Redesigning an antibody Fv against a MoaD/ThiS family protein

The target was a MoaD/ThiS family protein from an Acidobacteriota bacterium: MSVTVRIPAIIRQFTGQESEVRLEGKTVGEVLETFKARFPAAGERFFSERTLRYMNLYLNEEDVRSLANLETPVGDSDVLSIVFAVAGG

The starting antibody Fv had these heavy and light chains: VH: EVQLVESGGGLVQPGGSLRLSCATSGYTSSIYEIHWMRQAPGKGLEWVAGIWVVYNKISHNQRFMDRFTISVDKSTSTAYMQMNSLRAEDTAVYYCARTDYDDNDYDYGWLDVWGQGTLVTVSS VL: DIQMTQSPSSLSASVGDRVTITCRASQDIVIFLNWYQQKPGKAPKLLIYYTDLLQSGVPSRFSGSGSGTDYTLTISSLQPEDFATYYCQQTVSSPWTFGQGTKVEIK

Here is the predicted structure of the unmutated complex.
């Protein structure tokens, strides 16, 4: 499975200025591991265990915390958005 | 260019209510955040509440959530803050501010357009 | 709540001086730290967002740095229009919080 991943502008300097990219994985967690493998500079800066708690992930506008978190299944038509600094916990 | 204008401030007695408005003029995108801040005389800035239109979220600072509520009328590009049960400590200049997105930019968490502020005075 | 502590609370400096203002968060804010400038009777103006990204129209003498809990705003050569109060702000979690401000005054 591959999914469209929306990349926030703060990360784009580490992903070749792309606003969207297609990445492989069966779950949100697998897609994030694919992201970190493809974009290691972004992974080092934003995706450590310590920083992940401040990252919000939206699958088709739904917060993955209301789904199955990193185990949430993804499909080819889904859009996963990486979102920082949303003050709405 | 985008401009924000707050209105609805004034003098009110303790226990009273006010509704503040934040009108947007000029070019604006349909994807935005809008936030309310306040600043007591001679004091620093305090975040009150925000609306993240991209994610259909509203969040309030818990200090105010039982008395202040925010909303936006998308058709008029006007944000509102309803302030109830006002206290002397709520005396401040109230600012609205927003991030002006383009359609492909999903970054947020900074406030690059601010209104001039509206003064709310709560005293007997 | 994440507490933001600025140092110093005020300073006096001359035109041409290098000025450094620090901002310390009570917990890791990753890089989600903004700097604002406010002149008396005016709304705050965004200078720097996400630690070190300069807002459009802001002079290059302003710069930011930091990570984790410790952040700095630097003015490399102070100009007359830079006498103002400066605020840092974290946006990593609700509620968003500001530092108490640093007033920069002319010596």
């Amino acid at each position: 499975m591959s999914v469209t991943v929306r990349i926030p502008a703060i990360i784009r300097q580490f992903t070749g200025q792309e606003s969207e990219v297609r990445l492989e994985g069966k779950t949100v967690g697998e897609v994030l591991e694919t992201f970190k493998a493809r974009f290691p500079a972004a992974g080092e800066r934003f995706f450590s265990e310590r920083t992940l708690r401040y990252m919000n992930l939206y699958l088709n506008e739904e917060d993955v915390r209301s789904l199955a978190n990193l185990e949430t299944p993804v499909g080819d038509s889904d859009v996963l958005s990486i979102v920082f600094a949303v003050a709405g916990g | 260019e985008v401009q924000l204008v707050e209105s609805g401030g004034g003098l009110v007695q303790p226990g009273g209510s006010l509704r503040l408005s934040c009108a947007t003029s000029g070019y604006t995108s349909s994807i935005y955040e809008i936030h309310w801040m306040r600043q007591a005389p001679g004091k620093g800035l305090e975040w009150v509440a925000g609306i993240w239109v991209v994610y259909n979220k509203i969040s309030h600072n818990q200090r105010f959530m039982d008395r202040f509520t925010i909303s936006v009328d998308k058709s008029t590009s006007t944000a509102y803050m309803q302030m109830n049960s006002l206290r002397a400590e709520d005396t401040a200049v109230y600012y609205c501010a927003r991030t002006d997105y383009d359609d492909n930019d999903y970054d947020y968490g900074w406030l690059d357009v601010w209104g001039q502020g509206t003064l709310v005075t709560v005293s007997s | 709540d994440i507490q933001m502590t600025q140092s110093p609370s005020s300073l006096s400096a001359s035109v041409g001086d290098r000025v450094t203002i620090t901002c310390r968060a009570s917990q890791d804010i990753v890089i989600f730290l903004n700097w604002y400038q406010q002149k008396p009777g005016k709304a705050p103006k965004l200078l720097i967002y996400y630690t070190d990204l300069l807002q459009s129209g802001v002079p290059s003498r302003f710069s930011g740095s930091g990570s984790g809990t410790d952040y700095t705003l630097t003015i490399s050569s102070l100009q007359p229009e830079d006498f103002a109060t400066y605020y840092c702000q974290q946006t990593v979690s609700s509620p968003w919080t500001f530092g108490q401000g640093t007033k920069v005054e002319i010596k």

All structures and binding effects described here were computed, not measured. Antibody residues carry the prefix H: or L: and are numbered sequentially along each chain; target residues have no prefix.

The site combined a hydrophobic surface, including I10, F46, Y54 and the C-terminal stretch from V83 to A87, with several arginines. At the start, the heavy chain contacted R6, P8 to I10, Y58 and V83 to V86. The light chain lay against I10, F46, Y54 and F84, and L:D28 formed a salt bridge with R50. Each design was built on, and compared with, the best so far, called the template.

(1) H:N104T in CDR-H3 and L:Y50L in CDR-L2 were together expected to leave affinity about the same. In the template, H:N104 grazed R12 and L:Y50 rested on I10. The new complex could not be modelled reliably, so the contacts of the replacements were unknown. The starting Fv remained the template.

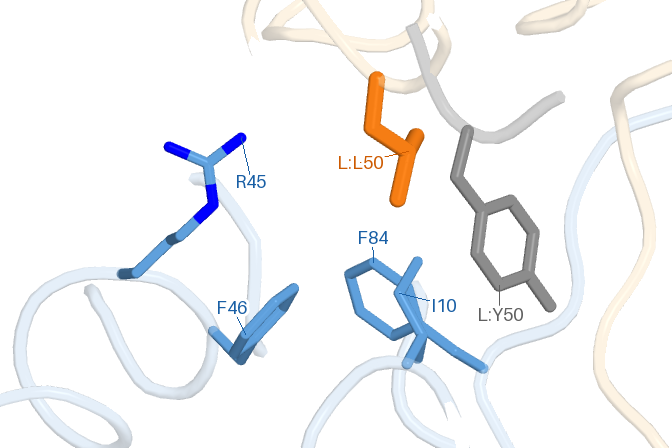
L:Y50L is shown with the old side chain in gray, the new one in orange, and target residues I10, R45, F46 and F84 in blue. In every panel, a dashed line is a polar contact in that particular model; some don't hold up in repeat predictions, and the text doesn't count them.

(2) Combining L:V30Y in CDR-L1 with L:Y50P was expected to reduce affinity. L:V30 had touched T51 and Y54, and L:Y50 had touched I10. Tyrosine needs more room than valine, and proline restricts the backbone, but without a trustworthy pose neither explanation could be checked. Both changes were dropped.

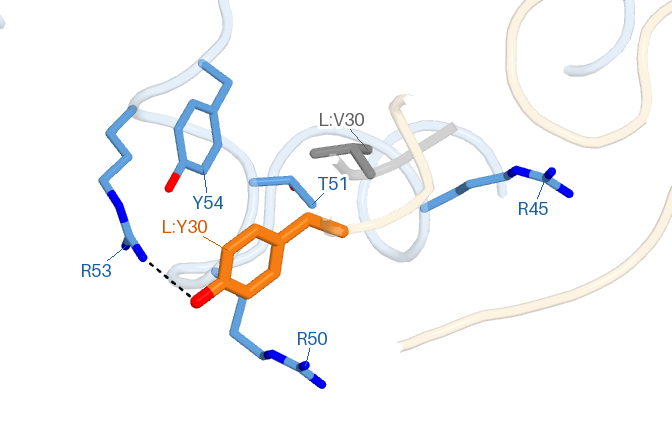
L:V30Y is shown near R50, T51 and Y54.

(3) H:H35Y in CDR-H1 and L:I31E in CDR-L1 were expected to enhance affinity. Neither residue at H:35 made a lasting target contact. L:I31 had packed against I10 and F46, whereas glutamate formed a salt bridge with R45. An acid facing this arginine-bearing helix plausibly explained the gain, although the two changes were not separated. This design became the template.

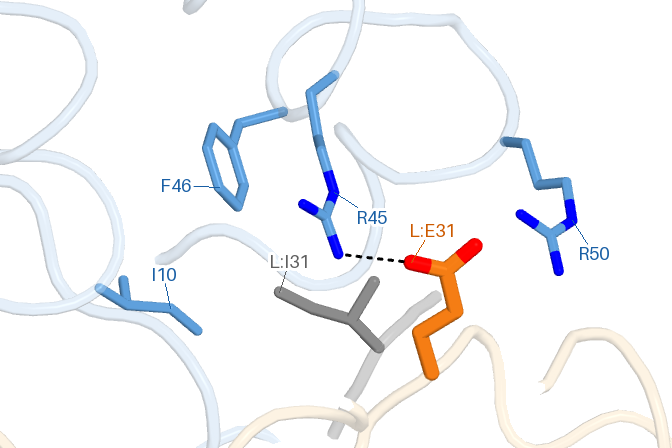
L:I31E is shown with I10, R45, F46 and R50.

(4) Little change in affinity was expected from H:D102N and H:Y108W, both in CDR-H3. Removing the charge at H:102 broke a salt bridge with R12. The larger ring at H:108 exchanged contact with V83 for F84 and A85 while keeping V86. The effects may have been small or may have cancelled, and neither change was kept.

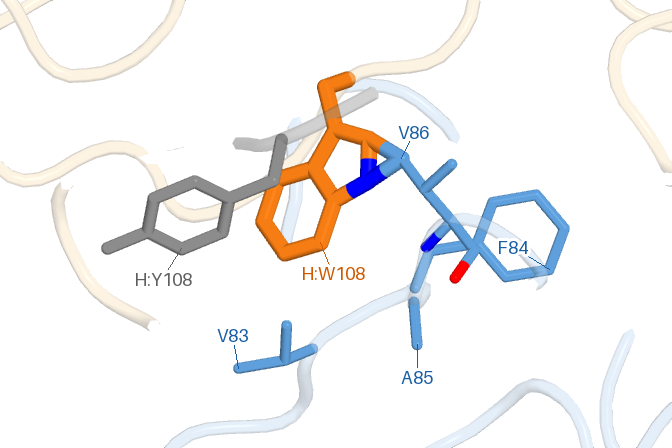
H:Y108W is shown beside V83 to V86.

(5) Two new tyrosines, L:F32Y in CDR-L1 and L:V92Y in CDR-L3, were expected to reduce affinity. L:Y32 still met Y54 and F84 but touched V86 instead of A85. L:Y92 retained packing on Y54 and added a hydrogen bond to it, while L:V30 lost T51. The extra bulk may have disturbed the fit around Y54 more than the bond could repay. The design was discarded.

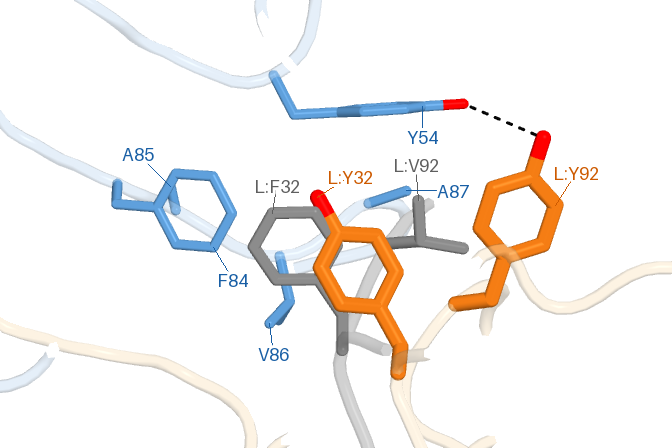
L:F32Y and L:V92Y are shown with Y54 and F84 to A87.

(6) The pair L:V30S and L:V92R was expected to reduce affinity. Both valines had packed on Y54, and L:V30 also on R50 and T51. Serine offered only a hydrogen bond to Y54, and arginine merely brushed A87 and G88. New salt bridges appeared elsewhere, but that between L:D28 and R50 disappeared, along with some heavy-chain packing. The result suggested that Y54 preferred nonpolar neighbors, and the valines stayed.

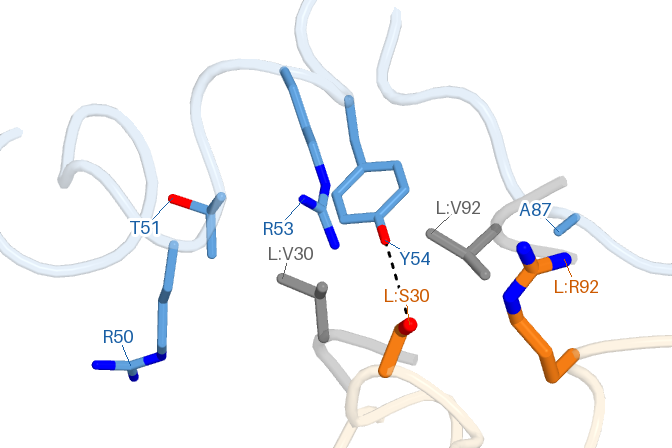
L:V30S and L:V92R are shown with R50, T51, Y54 and A87.

(7) With H:V54I in CDR-H2 and L:L53V in CDR-L2, affinity was expected to hold steady. H:I54 lost the contact valine had made with E61, and the shorter L:V53 left I10 and only skimmed Q13. L:E31 switched its salt bridge from R45 to R50. The two lost contacts seemed dispensable in this setting, and the template was unchanged.

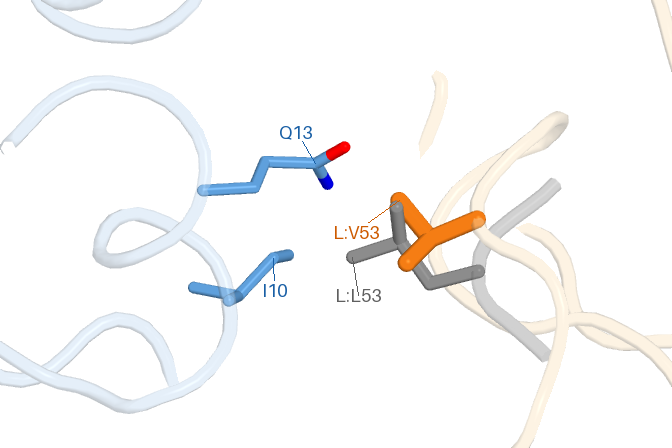
L:L53V is shown near I10 and Q13.

(8) The conservative changes L:Y50F and L:V92I were expected to have little effect on affinity. Phenylalanine preserved packing on I10, R45 and F46, added F84, and hydrogen-bonded to R45 through its own backbone. Isoleucine still rested on Y54. Elsewhere, H:W52 lost V86 and H:Y106 lost R6. Similar side chains appeared to serve equally well, so neither was adopted.

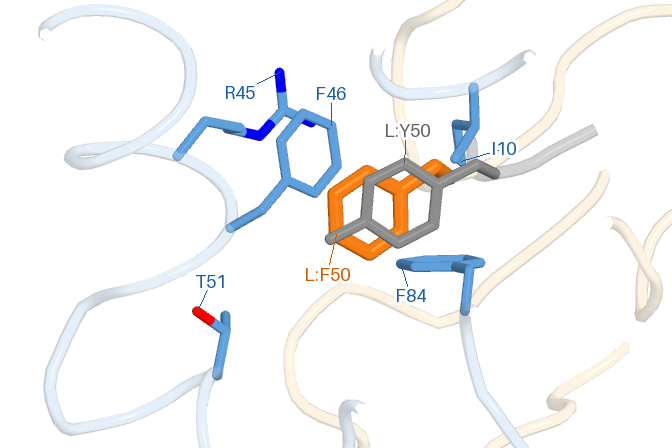
L:Y50F is shown among I10, R45, F46 and F84.

(9) H:E33Y in CDR-H1, paired with the reversion L:E31I, was expected to reduce affinity. H:33 had no persistent target contact in either form. Isoleucine at L:31 gave up the R45 salt bridge for only glancing contact with R45 and F46, and H:D107 lost its contacts with P8 and A9. The loss fitted a preference for an acid at L:31, and the design was set aside.

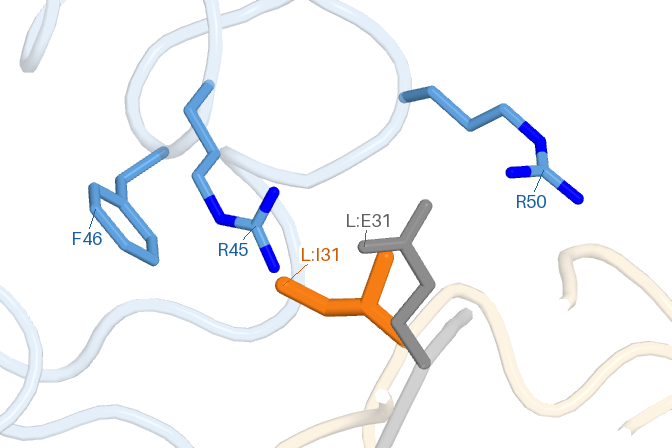
L:E31I is shown with R45, F46 and R50.

(10) No appreciable shift in affinity was expected for H:Y108F with L:S93H in CDR-L3. The ring at H:108 moved from V83 and V86 to A85, and histidine lost serine's faint contact with G88. H:D105 also lost a salt bridge with R12. Together with design 4, this suggested that H:108 accepted various large aromatic rings in this pose. Neither change was retained.

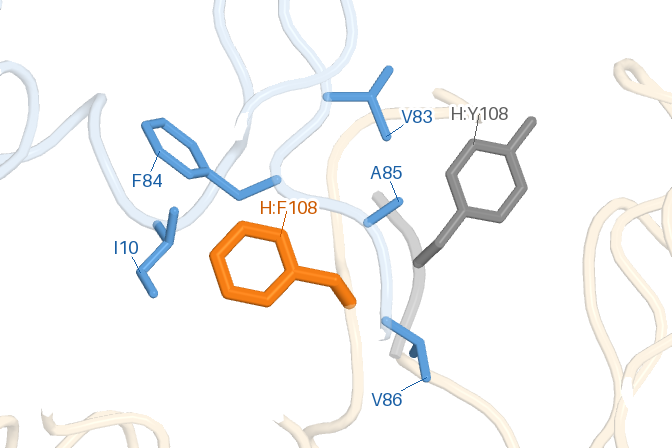
H:Y108F is shown with I10 and V83 to V86.

(11) H:G109N in CDR-H3, together with L:E31I, was expected to reduce affinity. Glycine had scarcely reached A85, whereas asparagine hydrogen-bonded to the backbone of F84. L:I31 packed on F46 but could not pair with R45. Two reversions with different partners had now fared poorly, which strengthened the case for glutamate without isolating it. The template stood.

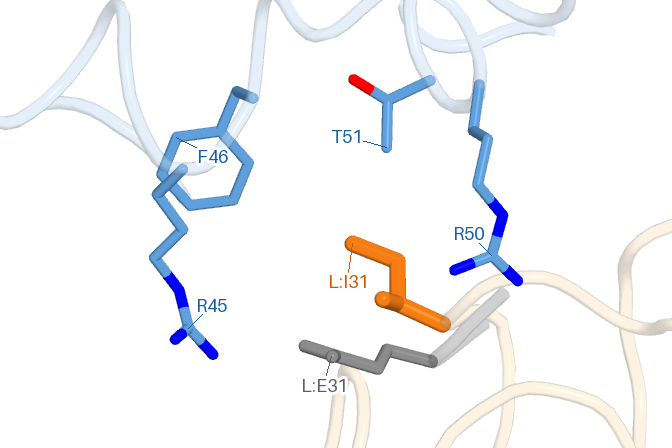
L:E31I is shown near R45, F46, R50 and T51.

(12) H:Y106N in CDR-H3 and the framework change L:Y49L were expected to enhance affinity. Asparagine kept tyrosine's packing on R6 and added hydrogen bonds to the backbones of R6 and I82, a task well suited to its amide. Leucine packed on I10, which L:Y49 had only grazed. H:W52 gained V83 and A85, and H:D105 exchanged R12 for R6 as its salt-bridge partner. Either change could have helped, and both entered the template.

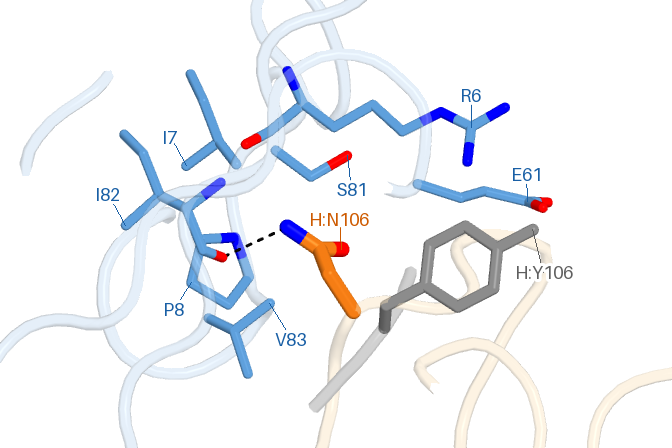
H:Y106N is shown with R6, P8, I82 and V83.

(13) Replacing two tryptophans, by H:W110S in CDR-H3 and L:W96S in CDR-L3, was expected to enhance affinity. H:110 lost its contact with I10, L:96 touched G88 instead of A87, and the pose shifted. H:L111 now reached I10, L:L49 reached F84, and L:N34 hydrogen-bonded to the backbone of V86, although H:W52 lost V86 and A87. Removing bulk probably let the target's tail settle between the two chains. This design became the template.

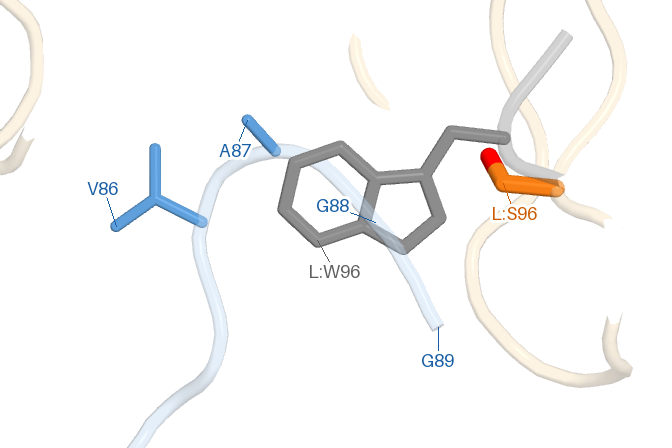
L:W96S is shown beside V86 to G89.

(14) H:Y108H and the reversion L:L49Y were expected to reduce affinity. In the shifted pose, H:Y108 packed on P8 and R12, and histidine held neither. L:Y49 kept I10 and hydrogen-bonded to Q13, but lost leucine's contacts with F84 and V86, while L:L53 lost I10. One polar contact apparently could not replace so much packing, and both changes were rejected.

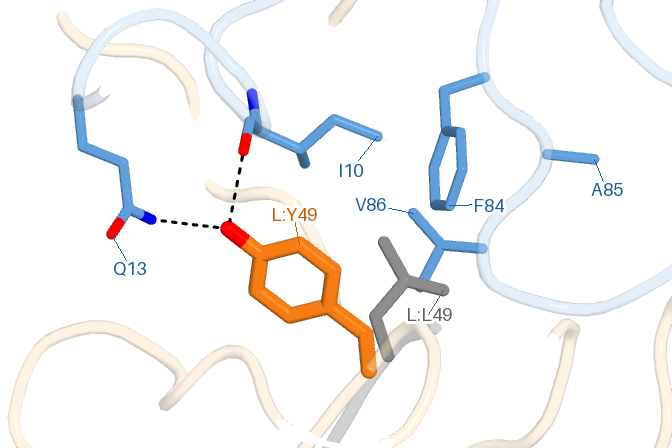
L:L49Y is shown with I10, Q13, F84 and V86.

(15) Affinity was expected to fall with L:V30F and the CDR-L2 change L:T51L. Phenylalanine kept Y54 but lost R50 and T51, while L:51 remained in marginal contact with R45. The salt bridges from L:D28 to R50 and from L:E31 to R45 both vanished, perhaps because the ring displaced CDR-L1. The template was retained.

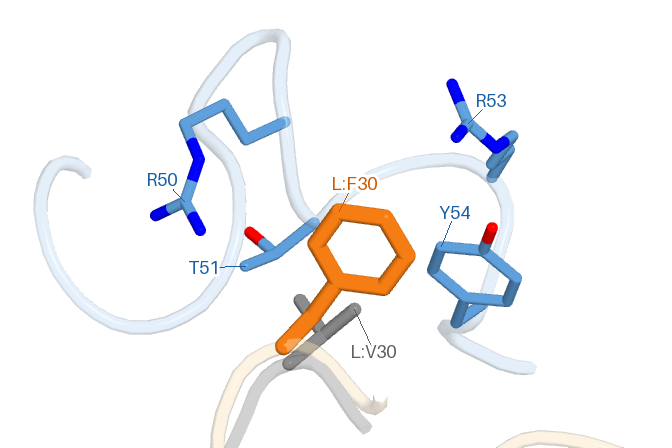
L:V30F is shown near R50, T51 and Y54.

(16) The acidic pair H:Y108E and L:D52E, the latter in CDR-L2, was expected to reduce affinity. H:E108 abandoned P8 and R12 and formed no stable contact. L:E52 preserved aspartate's salt bridge with R45, but L:E31 switched to R50, and H:W52 and H:Y55 lost A85 and V83, respectively. As in design 14, H:108 seemed to need a large ring, even beside an arginine. Neither change was carried forward.

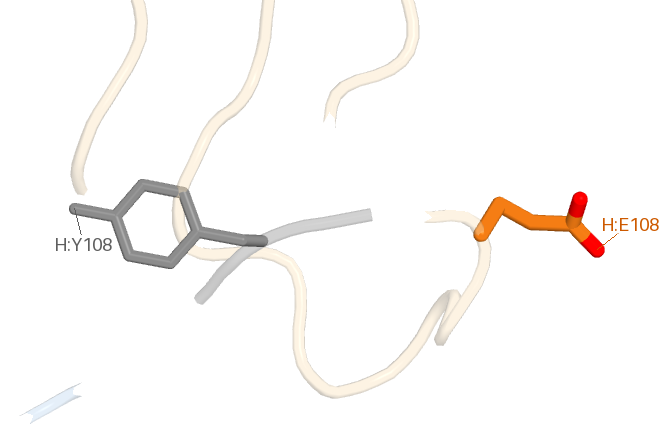
H:Y108E is shown with the old binder superimposed on the new pose and no target residue near enough to draw.

(17) H:L111F in CDR-H3 with L:Y50V was expected to reduce affinity. Phenylalanine kept V86 but traded I10 for F84. L:V50 retained F84 and the hydrogen bond from its own backbone to R45, but lost tyrosine's packing on R45 and F46 and its bond to the R45 backbone. Valine was probably too short to span this surface, though H:F111 may have shared responsibility. The design was not kept.

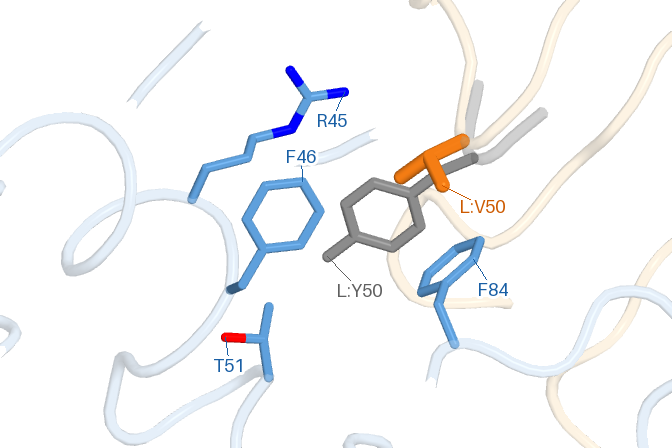
L:Y50V is shown with R45, F46, T51 and F84.

The best overall was design 13, which carried H:H35Y, H:Y106N, H:W110S, L:I31E, L:Y49L and L:W96S. It was predicted to bind far better than the starting Fv, with moderate confidence in the modelled interface. Its sequences were: VH: EVQLVESGGGLVQPGGSLRLSCATSGYTSSIYEIYWMRQAPGKGLEWVAGIWVVYNKISHNQRFMDRFTISVDKSTSTAYMQMNSLRAEDTAVYYCARTDYDDNDNDYGSLDVWGQGTLVTVSS VL: DIQMTQSPSSLSASVGDRVTITCRASQDIVEFLNWYQQKPGKAPKLLILYTDLLQSGVPSRFSGSGSGTDYTLTISSLQPEDFATYYCQQTVSSPSTFGQGTKVEIK

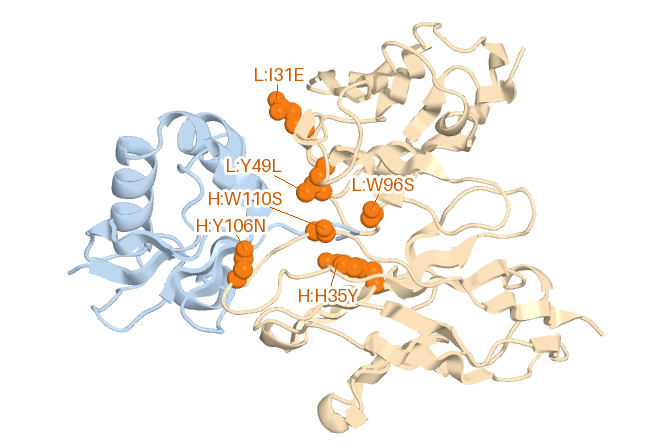
The final complex is shown with the target in pale blue, the antibody in pale orange, and side chains differing from the start as orange spheres.

Because changes came in pairs, preferences at single positions remained inferences. The predictions favored acids facing R45 and R50, supplied by L:D28, L:E31 and L:D52. They favored leucines at L:49 and H:111 against I10 and V86, and compact branched side chains at L:30 and L:92 against Y54. Large aromatic rings suited L:50 against R45, F46 and F84, and H:108 against P8 and R12, while H:W52 and H:Y55 covered Y58 and V83. Small residues at H:110 and L:96 appeared to leave room for the tail, whose backbone bonded to L:N34, L:Q89 and H:S59. Asparagine at H:106 was also retained, although its backbone bonds were not evident in the final pose. The predictions disfavored aromatic or polar replacements for the valines beside Y54, removal of the acid at L:31, and trading broad packing for a lone hydrogen bond or charge.